Engineer: The target is a nuclear transport factor 2 family protein from Actinomycetota: MSHKELIDRHRAAILAGDYDALMATYAEDAAIVSAMANAVGHEAIRGWYEYTPEGTFNGFQEVQSAEHDNVYALIWKTDSMPFSTDTFVVENGKIVRQTVAISTFS

The starting antibody Fv is: VH: EVQLQQSGPELVKPGASVKISCKASGYTSNNINYNWVKQSPEKSLEWIGEMMSKTGRATYNQNFKAKATLTVDQSSSTAYMQLKSLTSEDSAVYYCARLTVSLPNYSVGYLDVWGTGTTVTVSS VL: DIQMTQSPASLSASVGATVTITCRTSENIYGSLAWYQQRQGKSPQLLVYAASNLADGVPSRFSGSGSGTQYSLKINSLQSEDVARYYCQHFYFHHTTFGGGTQLEIK

Folding the sequences together gives this model.
């Protein structure tokens, strides 16, 4: 499975609210890292997405992506989040590390 | 405005079970994250668990995993907590509360709406 | 598990005083801390979320601050209606922990 295919599955799972499919894209020891907090392990990563308010991903669009070796970078936006980034580190067909930066403008 | 109305006080015997209800009103979404909290007679607060109504998934404080069962009826916007094998140590006021998270950082959560409270008294 | 140590356990101060309640955590919680007020016979009510944001309708004499492992709730110009029990709370994905509480009285 290519890194692009894995990250496309990750995105599709989020947009569908399919958290079992979402967690299948993560390694057991995966972590989401951000300046505000870390979500370490499957329970916390699942929470990172499950607590997202209804409608937060309305108008989702991929703005740009890039890949080098096992690192996949994604810029995206939604109606409520005009500029957001994810960076994924992929090993053995699974996400092992992810960084997130989200911004909101009114 | 969201309100959480809890069922009335319970007086029960040791070994019995009780089921407490928490009905949400003034709300147009079934995506309430119900949290349950025990307040002892000494006024300490203990988190019991969370029921995410959208998914039906419950998460428990390990100390309450053998004591409490959380359920939700999405069609009636009502969450339930069953407490089993009651002892005098379970006599307390039990609250339900809605957990809300801050954007953009989903890691910050707080209980912004609290229920009316349900007093459970276990006679010894 | 995160240990939450709230101090003092009880506090007595005059109307008009400034008081501070502290919450210390066993590890960095990155500002994921809230404060609650519980008046006698009532349910708890949210005062502060995310360490420093006042909830809607909370008087500006209340303020929250802190980072890392140490957080504070400050009440300026203490009023008689501020007699209550105060709790800090930490949240980490699916899990919530409370401090031991602080009883505030007017002397």
């Amino acid at each position: 499975m290519s890194h692009k295919e894995l990250i496309d599955r990750h995105r599709a799972a989020i947009l569908a609210g399919d958290y079992d499919a979402l967690m299948a894209t993560y390694a057991e020891d995966a972590a989401i890292v951000s300046a505000m907090a870390n979500a370490v392990g499957h329970e916390a990563i699942r929470g990172w997405y499950e607590y997202t308010p209804e409608g937060t991903f309305n108008g989702f669009q991929e703005v740009q992506s890039a890949e080098h070796d096992n690192v996949y970078a994604l810029i995206w936006k939604t109606d409520s989040m005009p500029f957001s980034t994810d960076t994924f580190v992929v090993e053995n067909g699974k996400i092992v590390r992810q960084t997130v930066a989200i911004s909101t403008f009114s | 405005e969201v309100q959480l109305q809890q069922s009335g006080p319970e007086l029960v015997k040791p070994g019995a079970s009780v089921k407490i209800s928490c009905k949400a009103s003034g709300y147009t979404s079934n995506n309430i994250n119900y949290n349950w909290v025990k307040q002892s007679p000494e006024k300490s607060l203990e988190w019991i668990g969370e029921m995410m109504s959208k998914t039906g998934r419950a998460t428990y404080n390990q100390n309450f995993k053998a004591k409490a069962t959380l359920t939700v009826d999405q069609s009636s916007s009502t969450a339930y907590m069953q407490l089993k094998s009651l002892t005098s140590e379970d006599s307390a006021v039990y609250y339900c509360a809605r957990l809300t998270v801050s954007l953009p950082n989903y890691s910050v959560g707080y209980l912004d709406v609290w229920g009316t409270g349900t007093t459970v008294t276990v006679s010894s | 598990d995160i240990q939450m140590t709230q101090s003092p356990a009880s506090l007595s101060a005059s109307v008009g005083a400034t008081v501070t309640i502290t919450c210390r955590t066993s590890e960095n919680i990155y500002g994921s801390l809230a404060w609650y007020q519980q008046r006698q016979g009532k349910s708890p009510q949210l005062l502060v979320y995310a360490a420093s944001n006042l909830a809607d309708g909370v008087p500006s004499r209340f303020s929250g601050s802190g980072s890392g492992t140490q957080y504070s709730l400050k009440i300026n110009s203490l009023q008689s209606e501020d007699v209550a029990r105060y709790y800090c709370q930490h949240f980490y994905f699916h899990h919530t922990t409370f401090g031991g509480g602080t009883q505030l009285e007017i002397k």

Where do they meet?

Analyst: Around the target's helical stretch from E43 to Y51, and the neighbouring strands and loops. Numbering is sequential along each chain. All structures and binding effects here are computed, not measured in a laboratory. Each step is compared with the parent, the best design so far.

Engineer: Heavy-chain R57 salt-bridges target E50 beside R46, and heavy-chain L99 touches target Y51. Weaker or stronger with R to D at position 57 and L to F at 99?

Analyst: Weaker, by prediction. The phenylalanine still meets target Y51, but the aspartate probably repels E50. The parent stays.

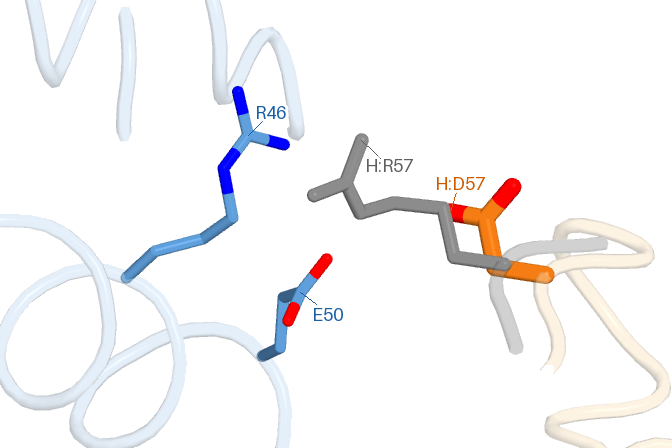
Heavy-chain R to D at 57 near target R46 and E50, with the old side chain gray, the new orange and target residues blue. These views use one predicted model apiece and draw its polar contacts as dashes; only those that persist from model to model count as bonds in the text.

Engineer: Heavy-chain N33 grazes target Y51, and heavy-chain P104 touches target I102. Light-chain Y92 touches target A44 and hydrogen-bonds the N38 and V40 backbone. Are heavy-chain N to I at 33 and P to W at 104, with light-chain Y to K at 92, likely harmful?

Analyst: Yes, predicted harmful. Both heavy-chain swaps add packing, but the lysine makes no lasting contact, which may outweigh them.

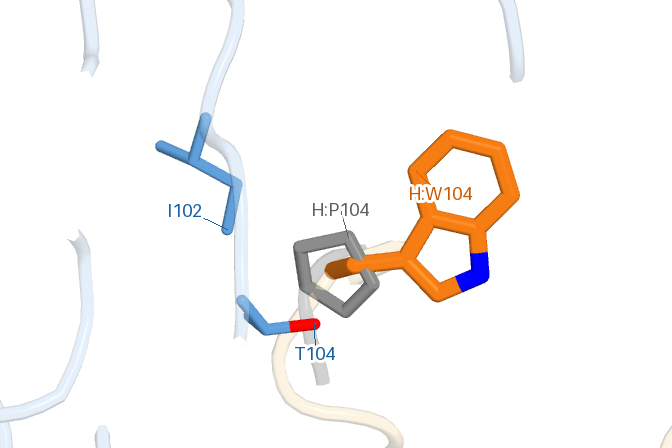
Heavy-chain P to W at 104, with target I102 and T104.

Engineer: Heavy-chain S29 hydrogen-bonds target E54. Before I order heavy-chain S to I at 29 and R to H at 57, with light-chain Y to F at 92, do they hurt?

Analyst: Yes, predicted binding suffers. The histidine hydrogen-bonds target E50, but the isoleucine loses E54. The phenylalanine touches target A39 yet lacks a hydroxyl for the backbone bonds, a plausible cost.

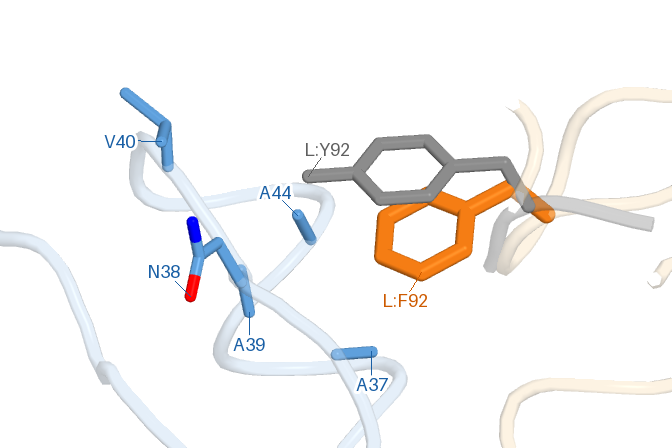
Light-chain Y to F at 92, with target N38, A39 and V40.

Engineer: Heavy-chain L103 touches target P53, and heavy-chain Y106 touches target T52 and P53. Is the variant with heavy-chain R to S at 57, L to I at 103 and Y to E at 106 stronger?

Analyst: No, it is modelled as weaker. The isoleucine keeps target P53 and the glutamate hydrogen-bonds T52, but losing the E50 salt bridge and the aromatic ring may cost more.

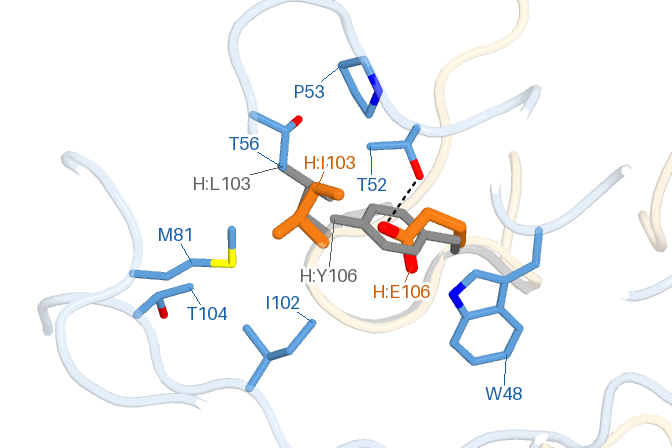
Heavy-chain Y to E at 106 and L to I at 103, with target T52 and P53.

Engineer: Light-chain F93 lies against target A39, A44, G47, W48 and Y51. Is the effect of F to D there, with heavy-chain Y to L at 106, positive, negative or null?

Analyst: Strongly negative for predicted affinity. Both new residues only brush the target. A charged aspartate probably suits that nonpolar patch poorly.

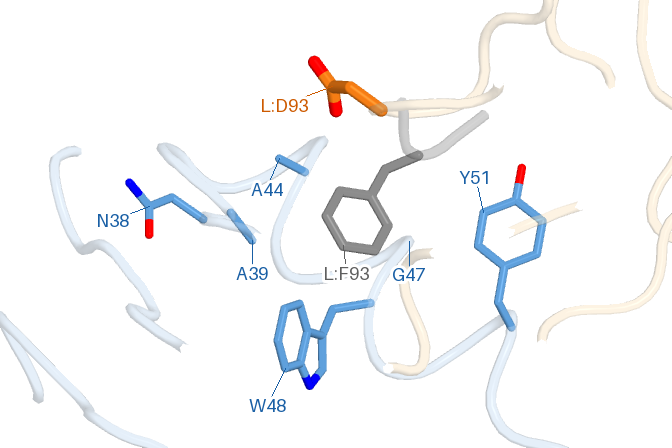
Light-chain F to D at 93, with target A44, G47 and W48.

Engineer: Heavy-chain T55 touches target Y19. Weaker or stronger with heavy-chain T to R at 55 and R to K at 57, plus light-chain Y to F at 92?

Analyst: Weaker in the model. The arginine adds hydrogen bonds to target Y19 and the E50 backbone, and the lysine keeps the salt bridge. Suspicion falls again on the tyrosine's missing backbone bonds.

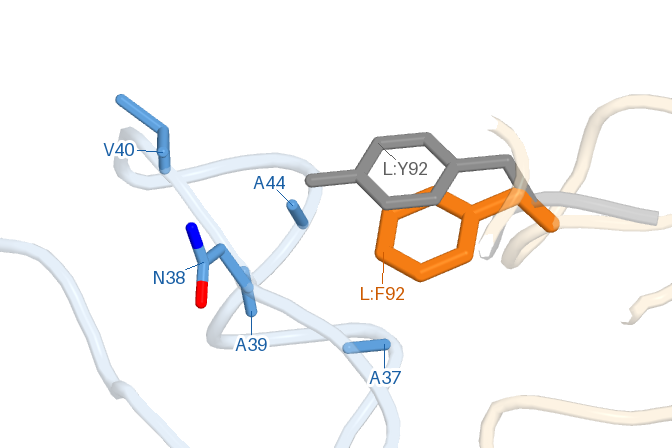
Light-chain Y to F at 92, with target N38, V40 and A44.

Engineer: Light-chain Y30 skims target M36. Are light-chain Y to F at 30 and F to Y at 93, with heavy-chain R to I at 57, likely harmful?

Analyst: Yes, harm is predicted. Light-chain F30 still skims, and the new tyrosine keeps the helix contacts but loses target A39. The isoleucine gives up the salt bridge, which may contribute.

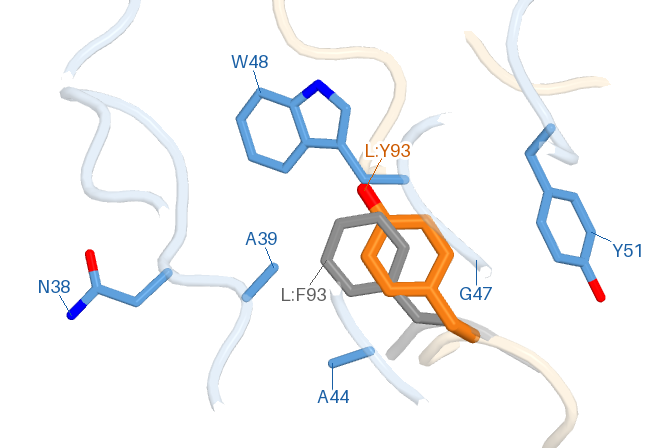
Light-chain F to Y at 93, with target A39, A44 and W48.

Engineer: Heavy-chain M52 touches target E50 and Y51, heavy-chain S102 has no stable partner, and heavy-chain N105 touches target M36. Before I order M to K at 52, S to P at 102 and N to F at 105, do they hurt?

Analyst: No, they are predicted to help, and this becomes the parent. The phenylalanine settles among target W48, Y49, F57, W76, M81 and I102. Filling that hydrophobic pocket is a likely reason, though the lysine also hydrogen-bonds target Y51 and the proline may stiffen the loop.

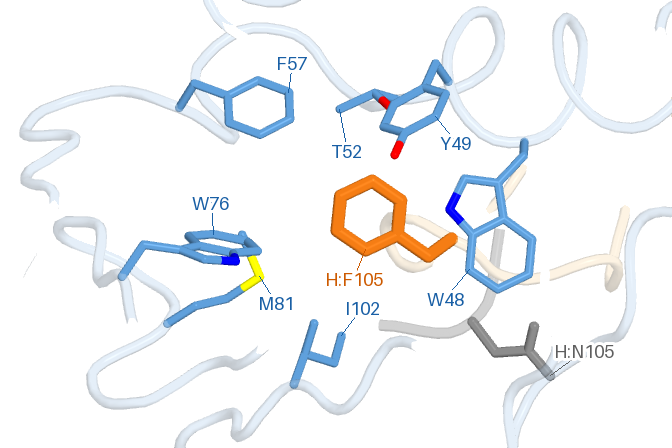
Heavy-chain N to F at 105 among target W48, F57 and I102, with the old binder laid onto the new pose.

Engineer: Heavy-chain P102 just reaches target P53. Is the variant with heavy-chain L to M at 99 and P to I at 102, plus light-chain Y to Q at 92, stronger?

Analyst: No, it is predicted to be far weaker. Neither new heavy-chain residue holds a contact, and the glutamine merely grazes target A37. Losing packing on both target Y51 and A44, plus the N38 bond, probably adds up.

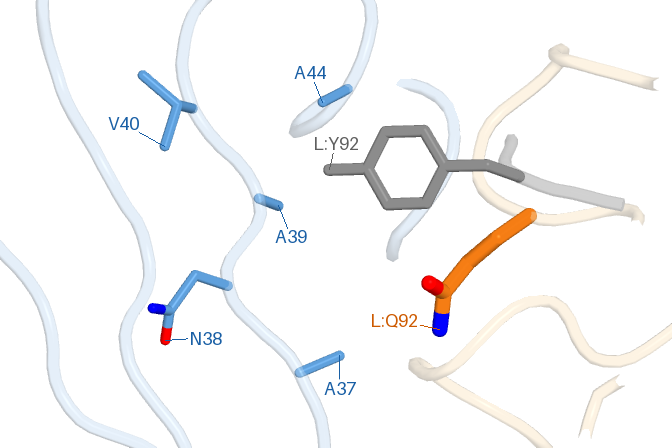
Light-chain Y to Q at 92, with target A37, N38 and A44.

Engineer: Heavy-chain S107 brushes target M36 and A37. Is S to I there, with heavy-chain S to G at 29, positive, negative or null?

Analyst: Negative for computed affinity. The isoleucine rests on target A37, but perhaps cannot repay the lost hydrogen bond to E54.

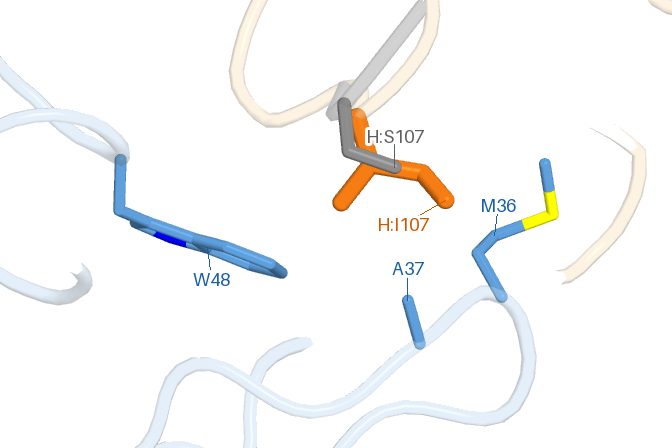
Heavy-chain S to I at 107, with target M36, A37 and W48.

Engineer: Heavy-chain N31 now only grazes target E54, and heavy-chain Y106 rests on target M36. Weaker or stronger with N to S at 31 and Y to L at 106?

Analyst: Weaker, as modelled. The leucine keeps target M36 and the serine loses only a marginal touch, so the contacts don't explain it.

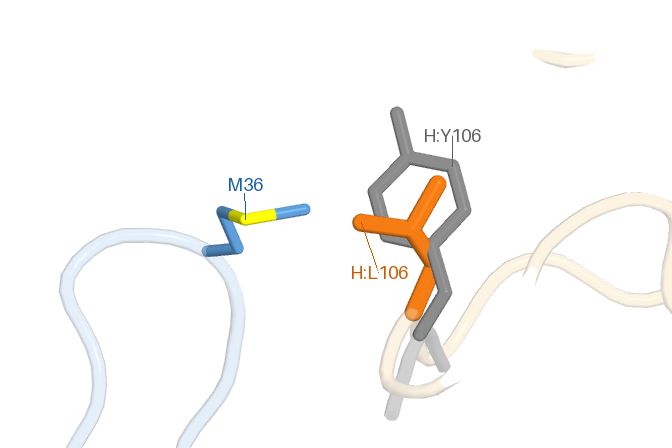
Heavy-chain Y to L at 106, with target M36.

Engineer: Light-chain H94 touches and hydrogen-bonds target E43, G47 and Y51. Is H to G there, with heavy-chain P to L at 102 and F to N at 105, likely harmful?

Analyst: Yes, predicted harmful. The glycine scarcely reaches target Y51, the leucine has no steady partner, and the asparagine touches only target M36. Emptying the pocket is a plausible cause, though it isn't isolated.

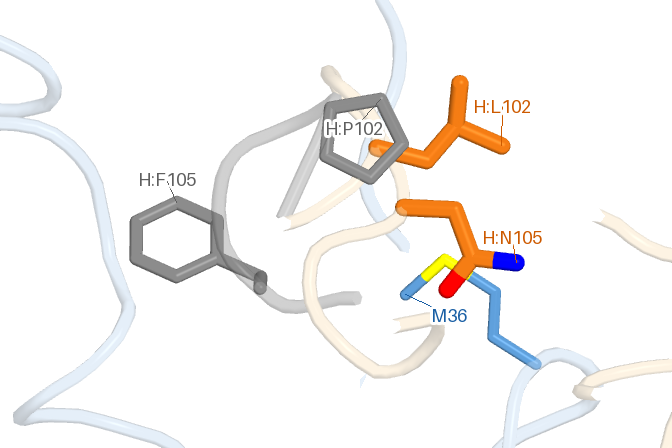
Heavy-chain F to N at 105 and P to L at 102 near target M36, with the old binder laid onto the new pose.

Engineer: Heavy-chain L103 now skims target M36 and P53, and light-chain Y30 has no steady contact. Before I order heavy-chain L to E at 103, with light-chain Y to R at 30 and H to G at 94, do they hurt?

Analyst: No, predicted binding improves, making this the parent. The arginine hydrogen-bonds the backbone of target S34 and A35 and touches A37, while the glutamate and glycine hardly engage. Those bonds may offset the histidine's loss. The glycine appears here too, so the previous step's setback more likely comes from its heavy-chain swaps.

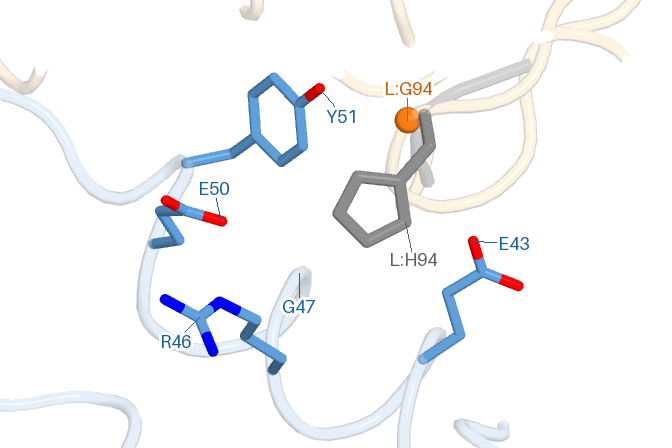
Light-chain H to G at 94, with target E43, G47 and Y51.

Engineer: Take light-chain R to L at 30, with heavy-chain L to S at 99 and Y to F at 106, where the parent touches target A37, Y51 and M36 respectively. Is that variant stronger?

Analyst: No, far weaker by prediction. It has no reliable docked arrangement, so contacts can't explain it, although leucine cannot make arginine's hydrogen bonds.

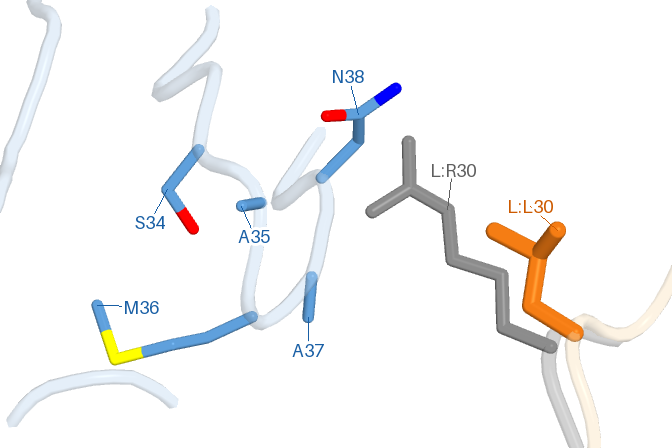
Light-chain R to L at 30 near target S34, A35 and A37, with the variant laid onto the parent's pose.

Engineer: Heavy-chain F105 fills the pocket, light-chain Y92 holds the target's backbone, and light-chain G94 grazes target Y51. Are F to I at 105, Y to H at 92 and G to Y at 94 positive, negative or null?

Analyst: Strongly negative in the prediction. The new tyrosine lies along the helix and hydrogen-bonds target G47 and E50, but the isoleucine and histidine nearly disengage, probably costing two anchors.

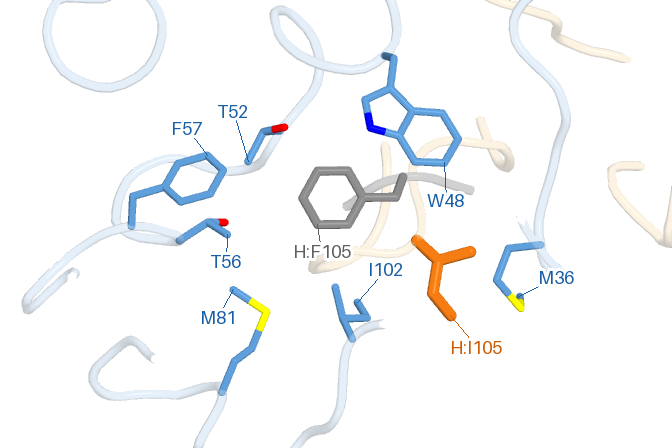
Heavy-chain F to I at 105, with target M36, W48 and F57.

Engineer: Heavy-chain T28 has no lasting contact, while light-chain H95 touches and hydrogen-bonds target E43. Weaker or stronger with T to G at 28 and H to K at 95?

Analyst: Stronger, by prediction, so both swaps are kept. Neither new residue steadily touches the target, leaving the gain unexplained.

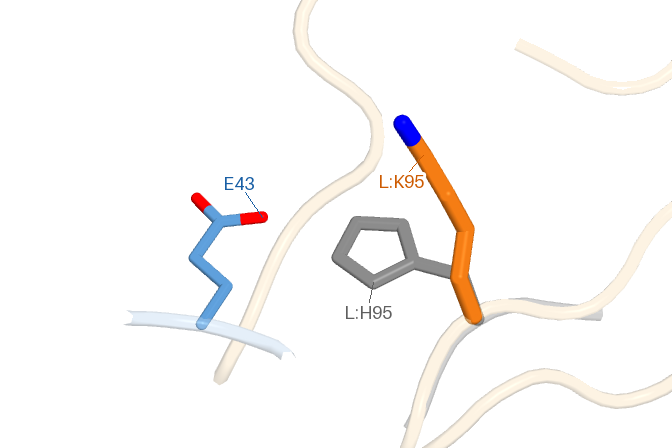
Light-chain H to K at 95, with target E43.

Engineer: Which design is best overall?

Analyst: That one, with a confident modelled interface and far better predicted binding than the start. It carries heavy-chain G28, K52, P102, E103 and F105, and light-chain R30, G94 and K95: VH: EVQLQQSGPELVKPGASVKISCKASGYGSNNINYNWVKQSPEKSLEWIGEMKSKTGRATYNQNFKAKATLTVDQSSSTAYMQLKSLTSEDSAVYYCARLTVPEPFYSVGYLDVWGTGTTVTVSS VL: DIQMTQSPASLSASVGATVTITCRTSENIRGSLAWYQQRQGKSPQLLVYAASNLADGVPSRFSGSGSGTQYSLKINSLQSEDVARYYCQHFYFGKTTFGGGTQLEIK

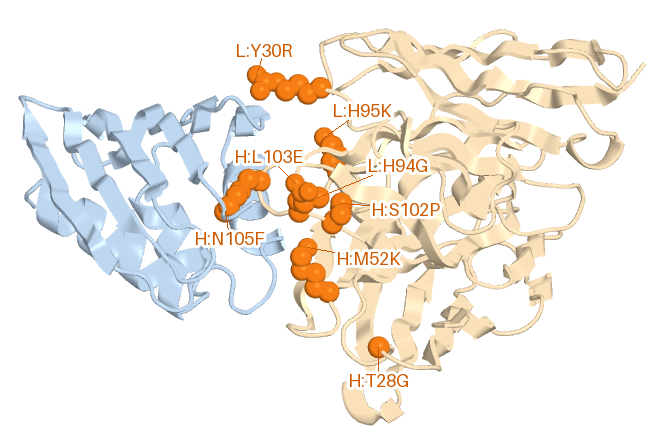
The final complex, with the target pale blue, the binder pale orange and side chains changed from the start as orange spheres.

Engineer: What does this target want from a binder?

Analyst: The swaps come in groups, so single roles are inferred. The predictions favor phenylalanine at heavy-chain 105 for the hydrophobic pocket and at light-chain 93 for the helix face. They favor side chains that hydrogen-bond the target's backbone, namely light-chain R30 and Y92. Around target Y51, they favor keeping hydrogen bonds from heavy-chain E50 and K52, with nonpolar packing from heavy-chain L99 and V101 and light-chain F91.

They disfavor acids at heavy-chain 57 or light-chain 93, and smaller side chains in the pocket. Every variant replacing light-chain Y92 or heavy-chain R57, L99 or Y106 is predicted to bind more weakly, even when it gains contacts elsewhere.